# Nanobody mutations against a Xanthomonas DUF7674 protein

The target is a DUF7674 domain-containing protein from Xanthomonas: MLSEESKAKIKDFYLVFSMNFPAHKIEESCSYFLPELEGDVPWTLIFSSLGNVVGEEIKSGSFRKRKEIFALIESAMKCGDEGLSTVVATGLLEELYKLAEKDEALMNELLVQLDGESVSYLKGWLEWSGGKWGRTCS

The starting nanobody, numbered sequentially along its chain, is: EVQLVESGGGVVQPGGSLRLSCVASRIIVSKRVMAWYRQTPGNQRDWLATILSDGSTLYADSVKGRFTVSRDNAKNTVYLQMNSLRPEDTALYYCRDLNGNYWGQGTLVTVSS

Computed backbone of the complex, before any changes:
Amino acid sequence: MLSEESKAKIKDFYLVFSMNFPAHKIEESCSYFLPELEGDVPWTLIFSSLGNVVGEEIKSGSFRKRKEIFALIESAMKCGDEGLSTVVATGLLEELYKLAEKDEALMNELLVQLDGESVSYLKGWLEWSGGKWGRTCS
Amino acid sequence: EVQLVESGGGVVQPGGSLRLSCVASRIIVSKRVMAWYRQTPGNQRDWLATILSDGSTLYADSVKGRFTVSRDNAKNTVYLQMNSLRPEDTALYYCRDLNGNYWGQGTLVTVSS
Repeated sequence: MLSEESKAKIKDFYLVFSMNFPAHKIEESCSYFLPELEGDVPWTLIFSSLGNVVGEEIKSGSFRKRKEIFALIESAMKCGDEGLSTVVATGLLEELYKLAEKDEALMNELLVQLDGESVSYLKGWLEWSGGKWGRTCS
Repeated sequence: EVQLVESGGGVVQPGGSLRLSCVASRIIVSKRVMAWYRQTPGNQRDWLATILSDGSTLYADSVKGRFTVSRDNAKNTVYLQMNSLRPEDTALYYCRDLNGNYWGQGTLVTVSS
């Protein structure tokens, strides 16, 4: 159960993070639009959809805000709010990594950009699931 | 209807300072994610700074250390303190409520020698 403080931090993070992407792509992929939703928002699903937007934009080759978005991710992982860090980790990070397992260029970008707590989380998750850090499917 | 009204723009010499204000109506700024942007002719709006509902702040690298976003909840106002201004800071500056995607009309800042 998410506290009201965690819900506010998750919503704030979503708004700040999503502003780095074209509005129409956010609308298309993240159908659970925040300003109109209250109560039990399915944040993990929304953040998984957000991971798909990130993957698409990085693969396009024209995305210019890579440093900014990965800094936001790492900040959320370090922030001390377990609700926010869990949603970012299980929704956004896991989905983005799964996409990268299917795309060598995206994996190389993640290996360059991810740091600190984000890497620590993913390595632990991969160990649990039987995966190996940095490996792509041929 | 939500209104965001920016003010405090003007002409200033390089190295100078300005403080922009954004007075909001029909929203409570302390419950919103509020941001400052700027726009030069022919370009899209560039994000500068954000103040979150909990009061924490984020800055674009280009203005970090020179610009400070803050708010006065009693006045329902968001501020942008701009120090060490440079000619490239010349732009139309906008306040934005990210929650509702509302924008002000902008206030012009000109930095010229």

All structures and outcomes here are computational predictions about the binding interface, and none has been measured.

## The CDRs facing target K9 to M19

The first mutant is N99T in CDR3, and predicted affinity decreases sharply from the starting design. Binder N99 lies against target L15, whereas the mutant cannot be placed reliably on the target. Threonine branches right next to the backbone and may fit this loop poorly.

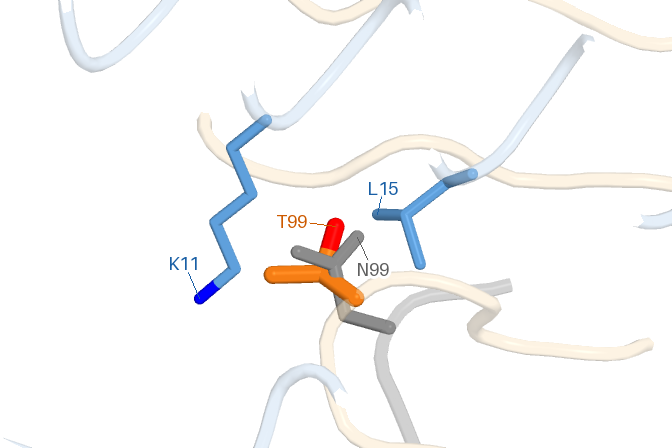
Binder N99T near target K11 and L15, with the old side chain gray, the new one orange and target residues blue. Dashes in these pictures mark polar contacts in a single prediction; a bond that most other predictions lack is treated as absent in the text.

Combining S53E with L98N leaves predicted affinity about the same. Binder S53 hydrogen bonds to target D12 through both backbone and side chain, and binder L98 covers target L15 and M19. The mutant sits differently, with E53 lacking a steady partner and N98 only grazing target N108 and V112. The tie therefore does not show that the original arrangement tolerates either mutation. The starting design remains the current lead.

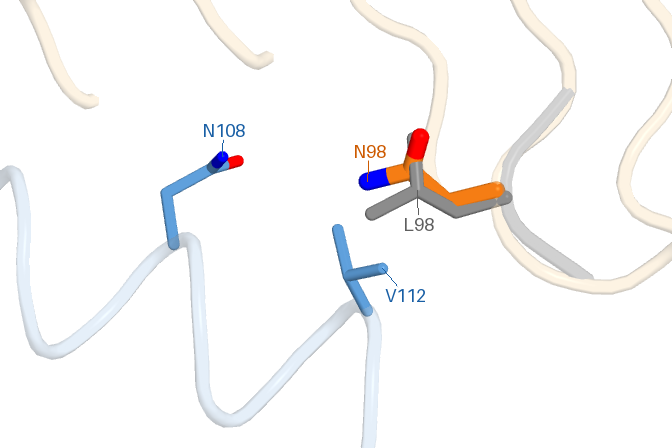
L98N near target N108 and V112, with the old binder overlaid on the new pose.

S53R comes out far behind in the prediction. It replaces the serine that hydrogen bonds to target D12, and no dependable complex emerges. Arginine could in principle pair with aspartate, but it may be too long for such a close approach.

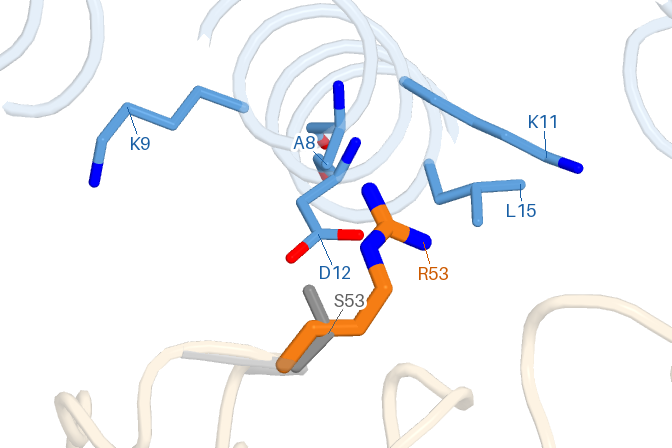
S53R overlaid on the earlier pose, near target K9, K11 and D12.

With V33K in CDR1, predicted affinity decreases steeply. Binder V33 rests against target D12 and L15, while the lysine mutant has no clear placement. Burying a long, charged side chain here probably costs more than the nearby aspartate repays.

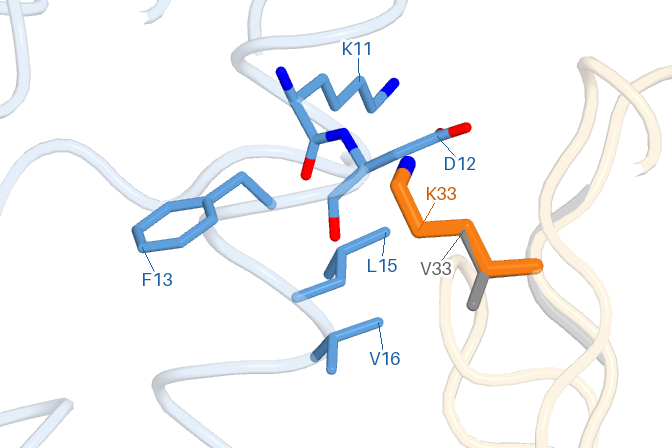
V33K overlaid on the earlier pose, near target D12, L15 and V16.

Next is R96I in CDR3, which falls far behind in the prediction. Binder R96 only brushes target M19, yet the mutant's position becomes uncertain. That faint contact does not explain the loss.

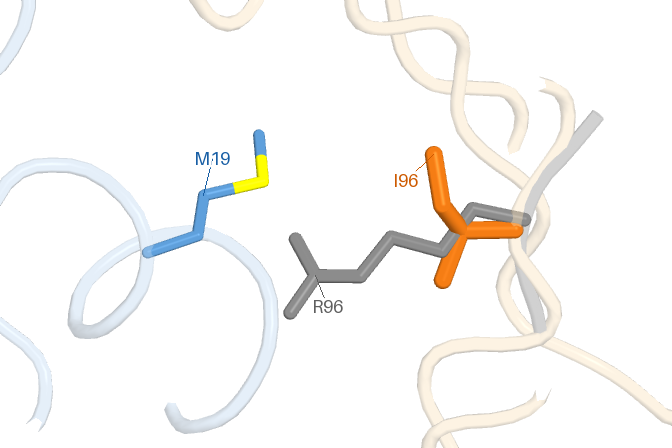
R96I beside target M19.

V33T together with N99D decreases predicted affinity. Both original residues touch target L15, and the mutant's contacts cannot be assigned reliably. Adding a hydroxyl and a negative charge near target L15 and D12 may be unfavorable, though neither mutation can be blamed separately.

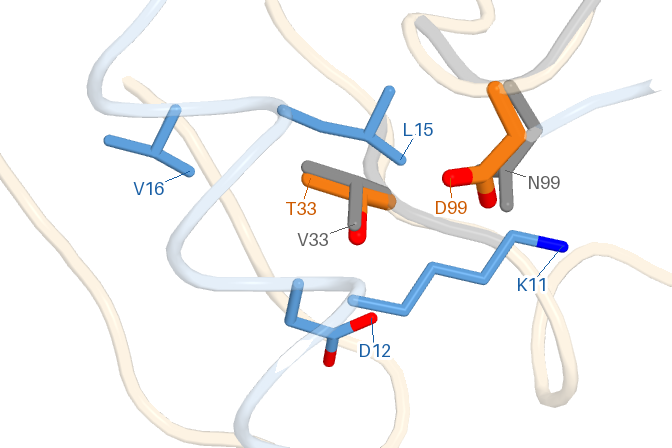
V33T and N99D overlaid on the earlier pose, near target K11, D12, L15 and V16.

The R96V and N99W mutant comes out behind in the prediction. It alters the binder residues that skim target M19 and lean on target L15, and yields no trustworthy placement. Extra hydrophobic surface is apparently not enough to exploit this nonpolar patch.

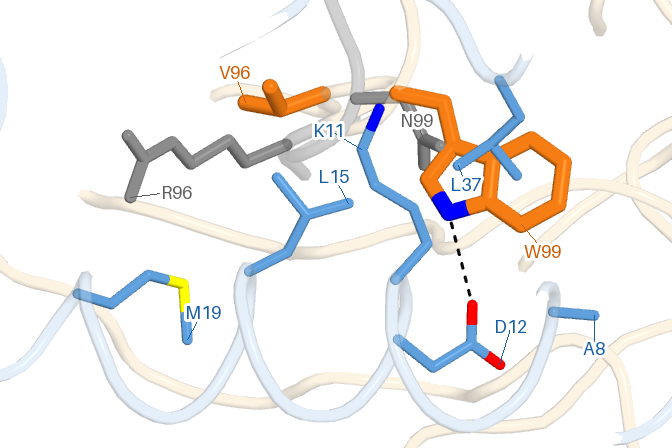
R96V and N99W with target residues including D12, L15 and M19.

Pairing D54R with L58Y in CDR2 decreases predicted affinity greatly. In the current lead, D54 forms a salt bridge with target K9 and L58 touches target V16. The mutant's geometry is unresolved. Putting a positive charge beside the lysine is a plausible problem, but the bulkier tyrosine could also contribute.

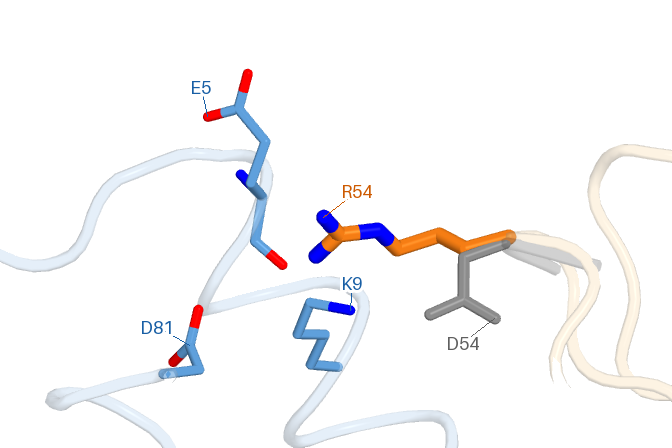
D54R overlaid on the earlier pose, near target E5, K9 and D81.

R96M plus N99I lands far behind in the prediction. The light contact with target M19 and the closer one with L15 give way to an uncertain complex. Every hydrophobic replacement of binder R96 so far has accompanied a loss, so the arginine may help shape CDR3, although only R96I tests it alone.

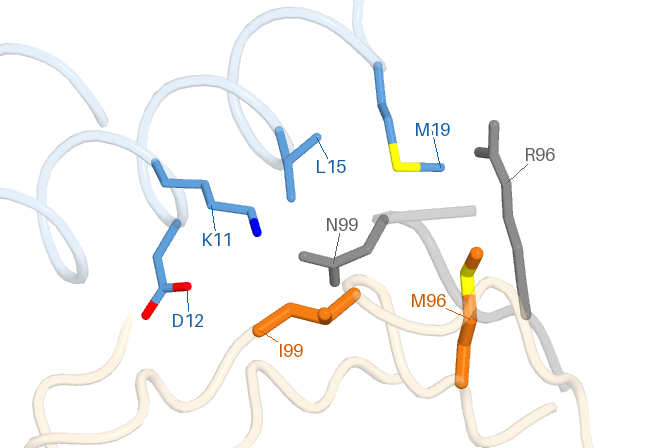
R96M and N99I with target K11, D12, L15 and M19.

## Around target V16 and M19

The next mutant adds T50L and L98A to the starting design, and predicted affinity increases greatly. Binder T50 hardly reaches target V16 and M19, whereas L50 sits against V16, a good nonpolar match. Position 98 retreats from close contact with target L15 and M19, with the alanine merely skimming those residues and V16.

The nanobody also shifts. Its V33 moves from target L15 to V16, and its framework Y37 now lies against target E68 and hydrogen bonds to it. Binder W47 leaves target M19, and binder L58 leaves target V16. More bulk at 50 and less at 98 may together allow this new seating, but the pair does not reveal each mutation's share. Both carry forward into the current lead.

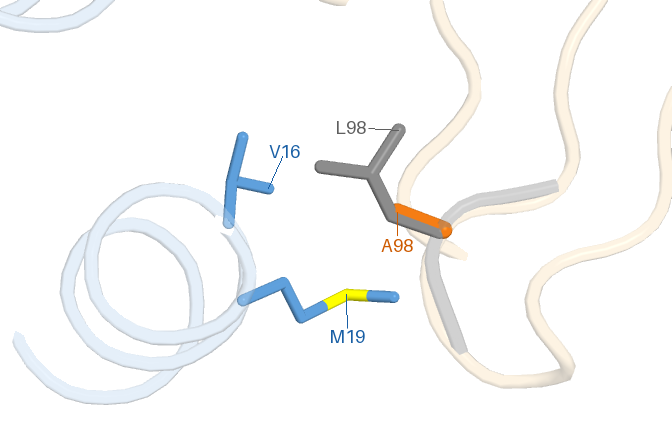
L98A near target V16 and M19, with the old binder overlaid on the new pose.

On that background, R96K with A98W comes out far behind in the prediction. Binder R96 has only glancing contact with target M19 and E68, as A98 does with target L15, V16 and M19. The mutant cannot be positioned with confidence. Tryptophan may crowd the target helix, and lysine may not replace arginine structurally despite keeping its charge.

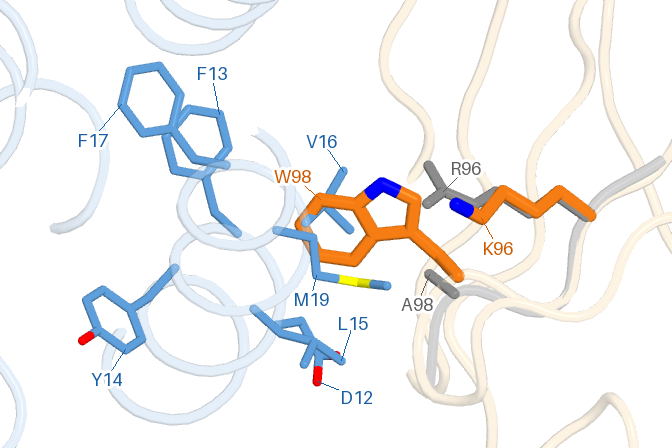
R96K and A98W overlaid on the earlier pose, near target residues including L15, V16 and M19.

## CDR2 and the neighboring framework

With S56T, predicted affinity increases. Binder S56 scarcely reaches target K9, while T56 settles against it, probably because the added methyl group offers more surface to the lysine's hydrocarbon stem. The gain comes despite lost packing between binder Q44 and target R64, and between binder D46 and target K67. T56 joins L50 and A98 in the current lead.

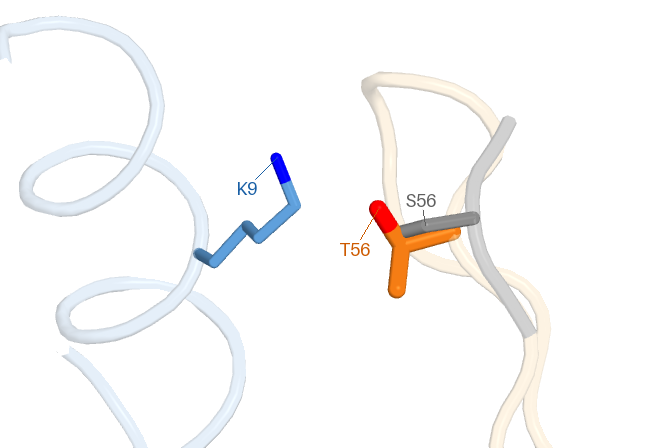
S56T beside target K9.

L50T restores the original threonine, and predicted affinity decreases sharply. The leucine's contact with target V16 disappears, and T50 finds no consistent partner. Binder L58 also loses target C79. Binder Q44 regains its packing against target R64, but binder D61 approaches the like-charged target D115. This single reversal shows that L50 matters in the current lead, probably by filling nonpolar space that threonine cannot span.

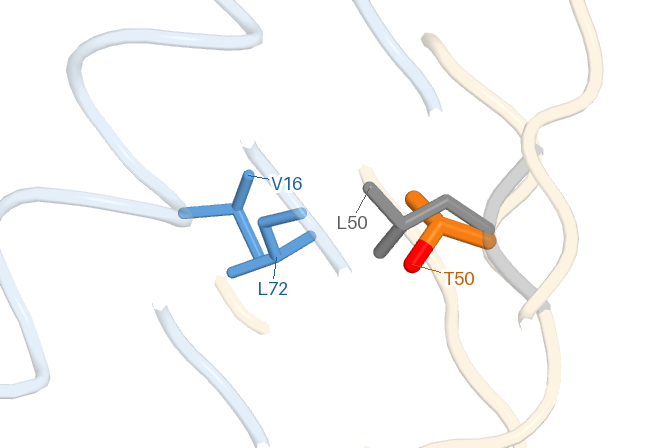
L50T near target V16 and L72.

L58T combined with Y59Q puts the design far behind in the prediction. Binder L58 nestles among target F13, S75 and C79, while Y59 only grazes S75. No reliable complex is found for the mutant. Losing leucine from that largely hydrophobic site is the likelier cause, though L58T is not tested alone.

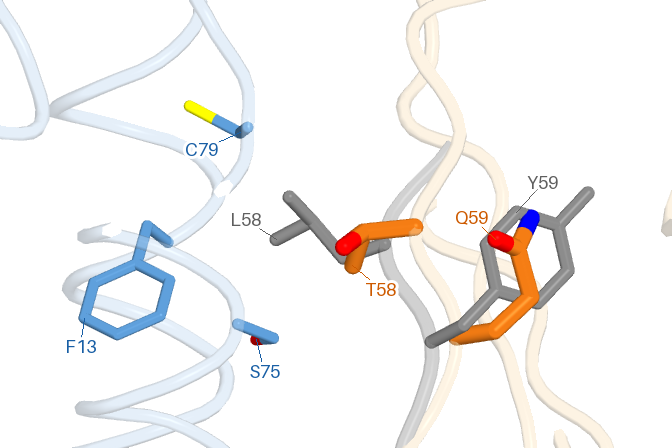
L58T and Y59Q overlaid on the earlier pose, near target F13, S75 and C79.

S53I with Y59N comes out roughly level in the prediction. Binder I53 keeps the backbone hydrogen bond to target D12 and trades serine's side-chain hydrogen bond for packing against the same residue. Binder N59, like the tyrosine, hardly meets target S75. The serine hydroxyl thus seems replaceable here when the backbone bond survives. Neither mutation is carried forward.

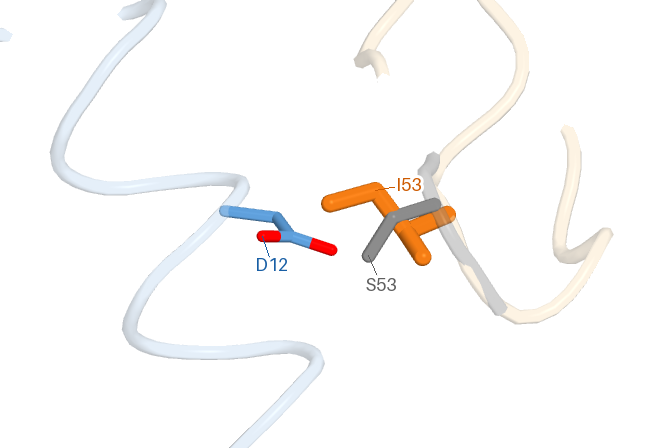
S53I beside target D12.

## The whole interface

The best design overall carries T50L, S56T and L98A, and it comes out far ahead of the start in the prediction, with a confidently modelled interface. Its sequence is: EVQLVESGGGVVQPGGSLRLSCVASRIIVSKRVMAWYRQTPGNQRDWLALILSDGTTLYADSVKGRFTVSRDNAKNTVYLQMNSLRPEDTALYYCRDANGNYWGQGTLVTVSS

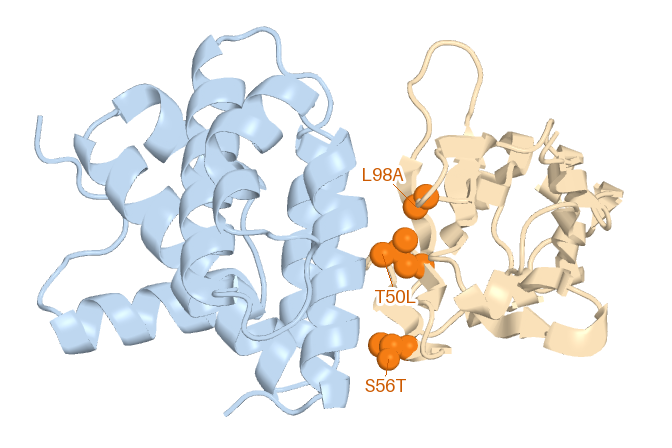
The final complex, with the target pale blue, the binder pale orange and the T50L, S56T and L98A side chains as orange spheres.

The predictions favor a nonpolar center built from medium-sized aliphatic side chains. Binder V33 and L50 meet target V16, and binder L58 sits against target F13, S75 and C79. Leucine at 50 has the most direct support. Alanine at 98 accompanies it in the best design, although its own contribution is unresolved.

Beside that center, they favor a close fit of CDR2 around target K9 and D12. Binder L52 touches both, an acidic D54 pairs with K9, T56 rests against that lysine, and position 53 holds a backbone hydrogen bond to D12. In CDR3, N99 and N101 lie against target L15 and M19, respectively.

The modelled interface also uses the framework, though no mutant tests those positions. Binder Y37 hydrogen bonds to target E68, and the large ring of binder W47 covers target E68, A71, L72 and S75. Binder Q44 hydrogen bonds to the backbone of target R64. Binder D46 and D61 form salt bridges with target K67 and K78, respectively, although D61 also sits near the like-charged target E74.

The predictions argue against long, positive side chains at binder positions 33 and 53, and against threonine at 50. On the weaker evidence of double mutants, they also disfavor charge reversal at 54, threonine or tyrosine at 58, and tryptophan at 98. They favor keeping R96 and N99, since every mutant that changes either comes out behind, however modest their contacts look.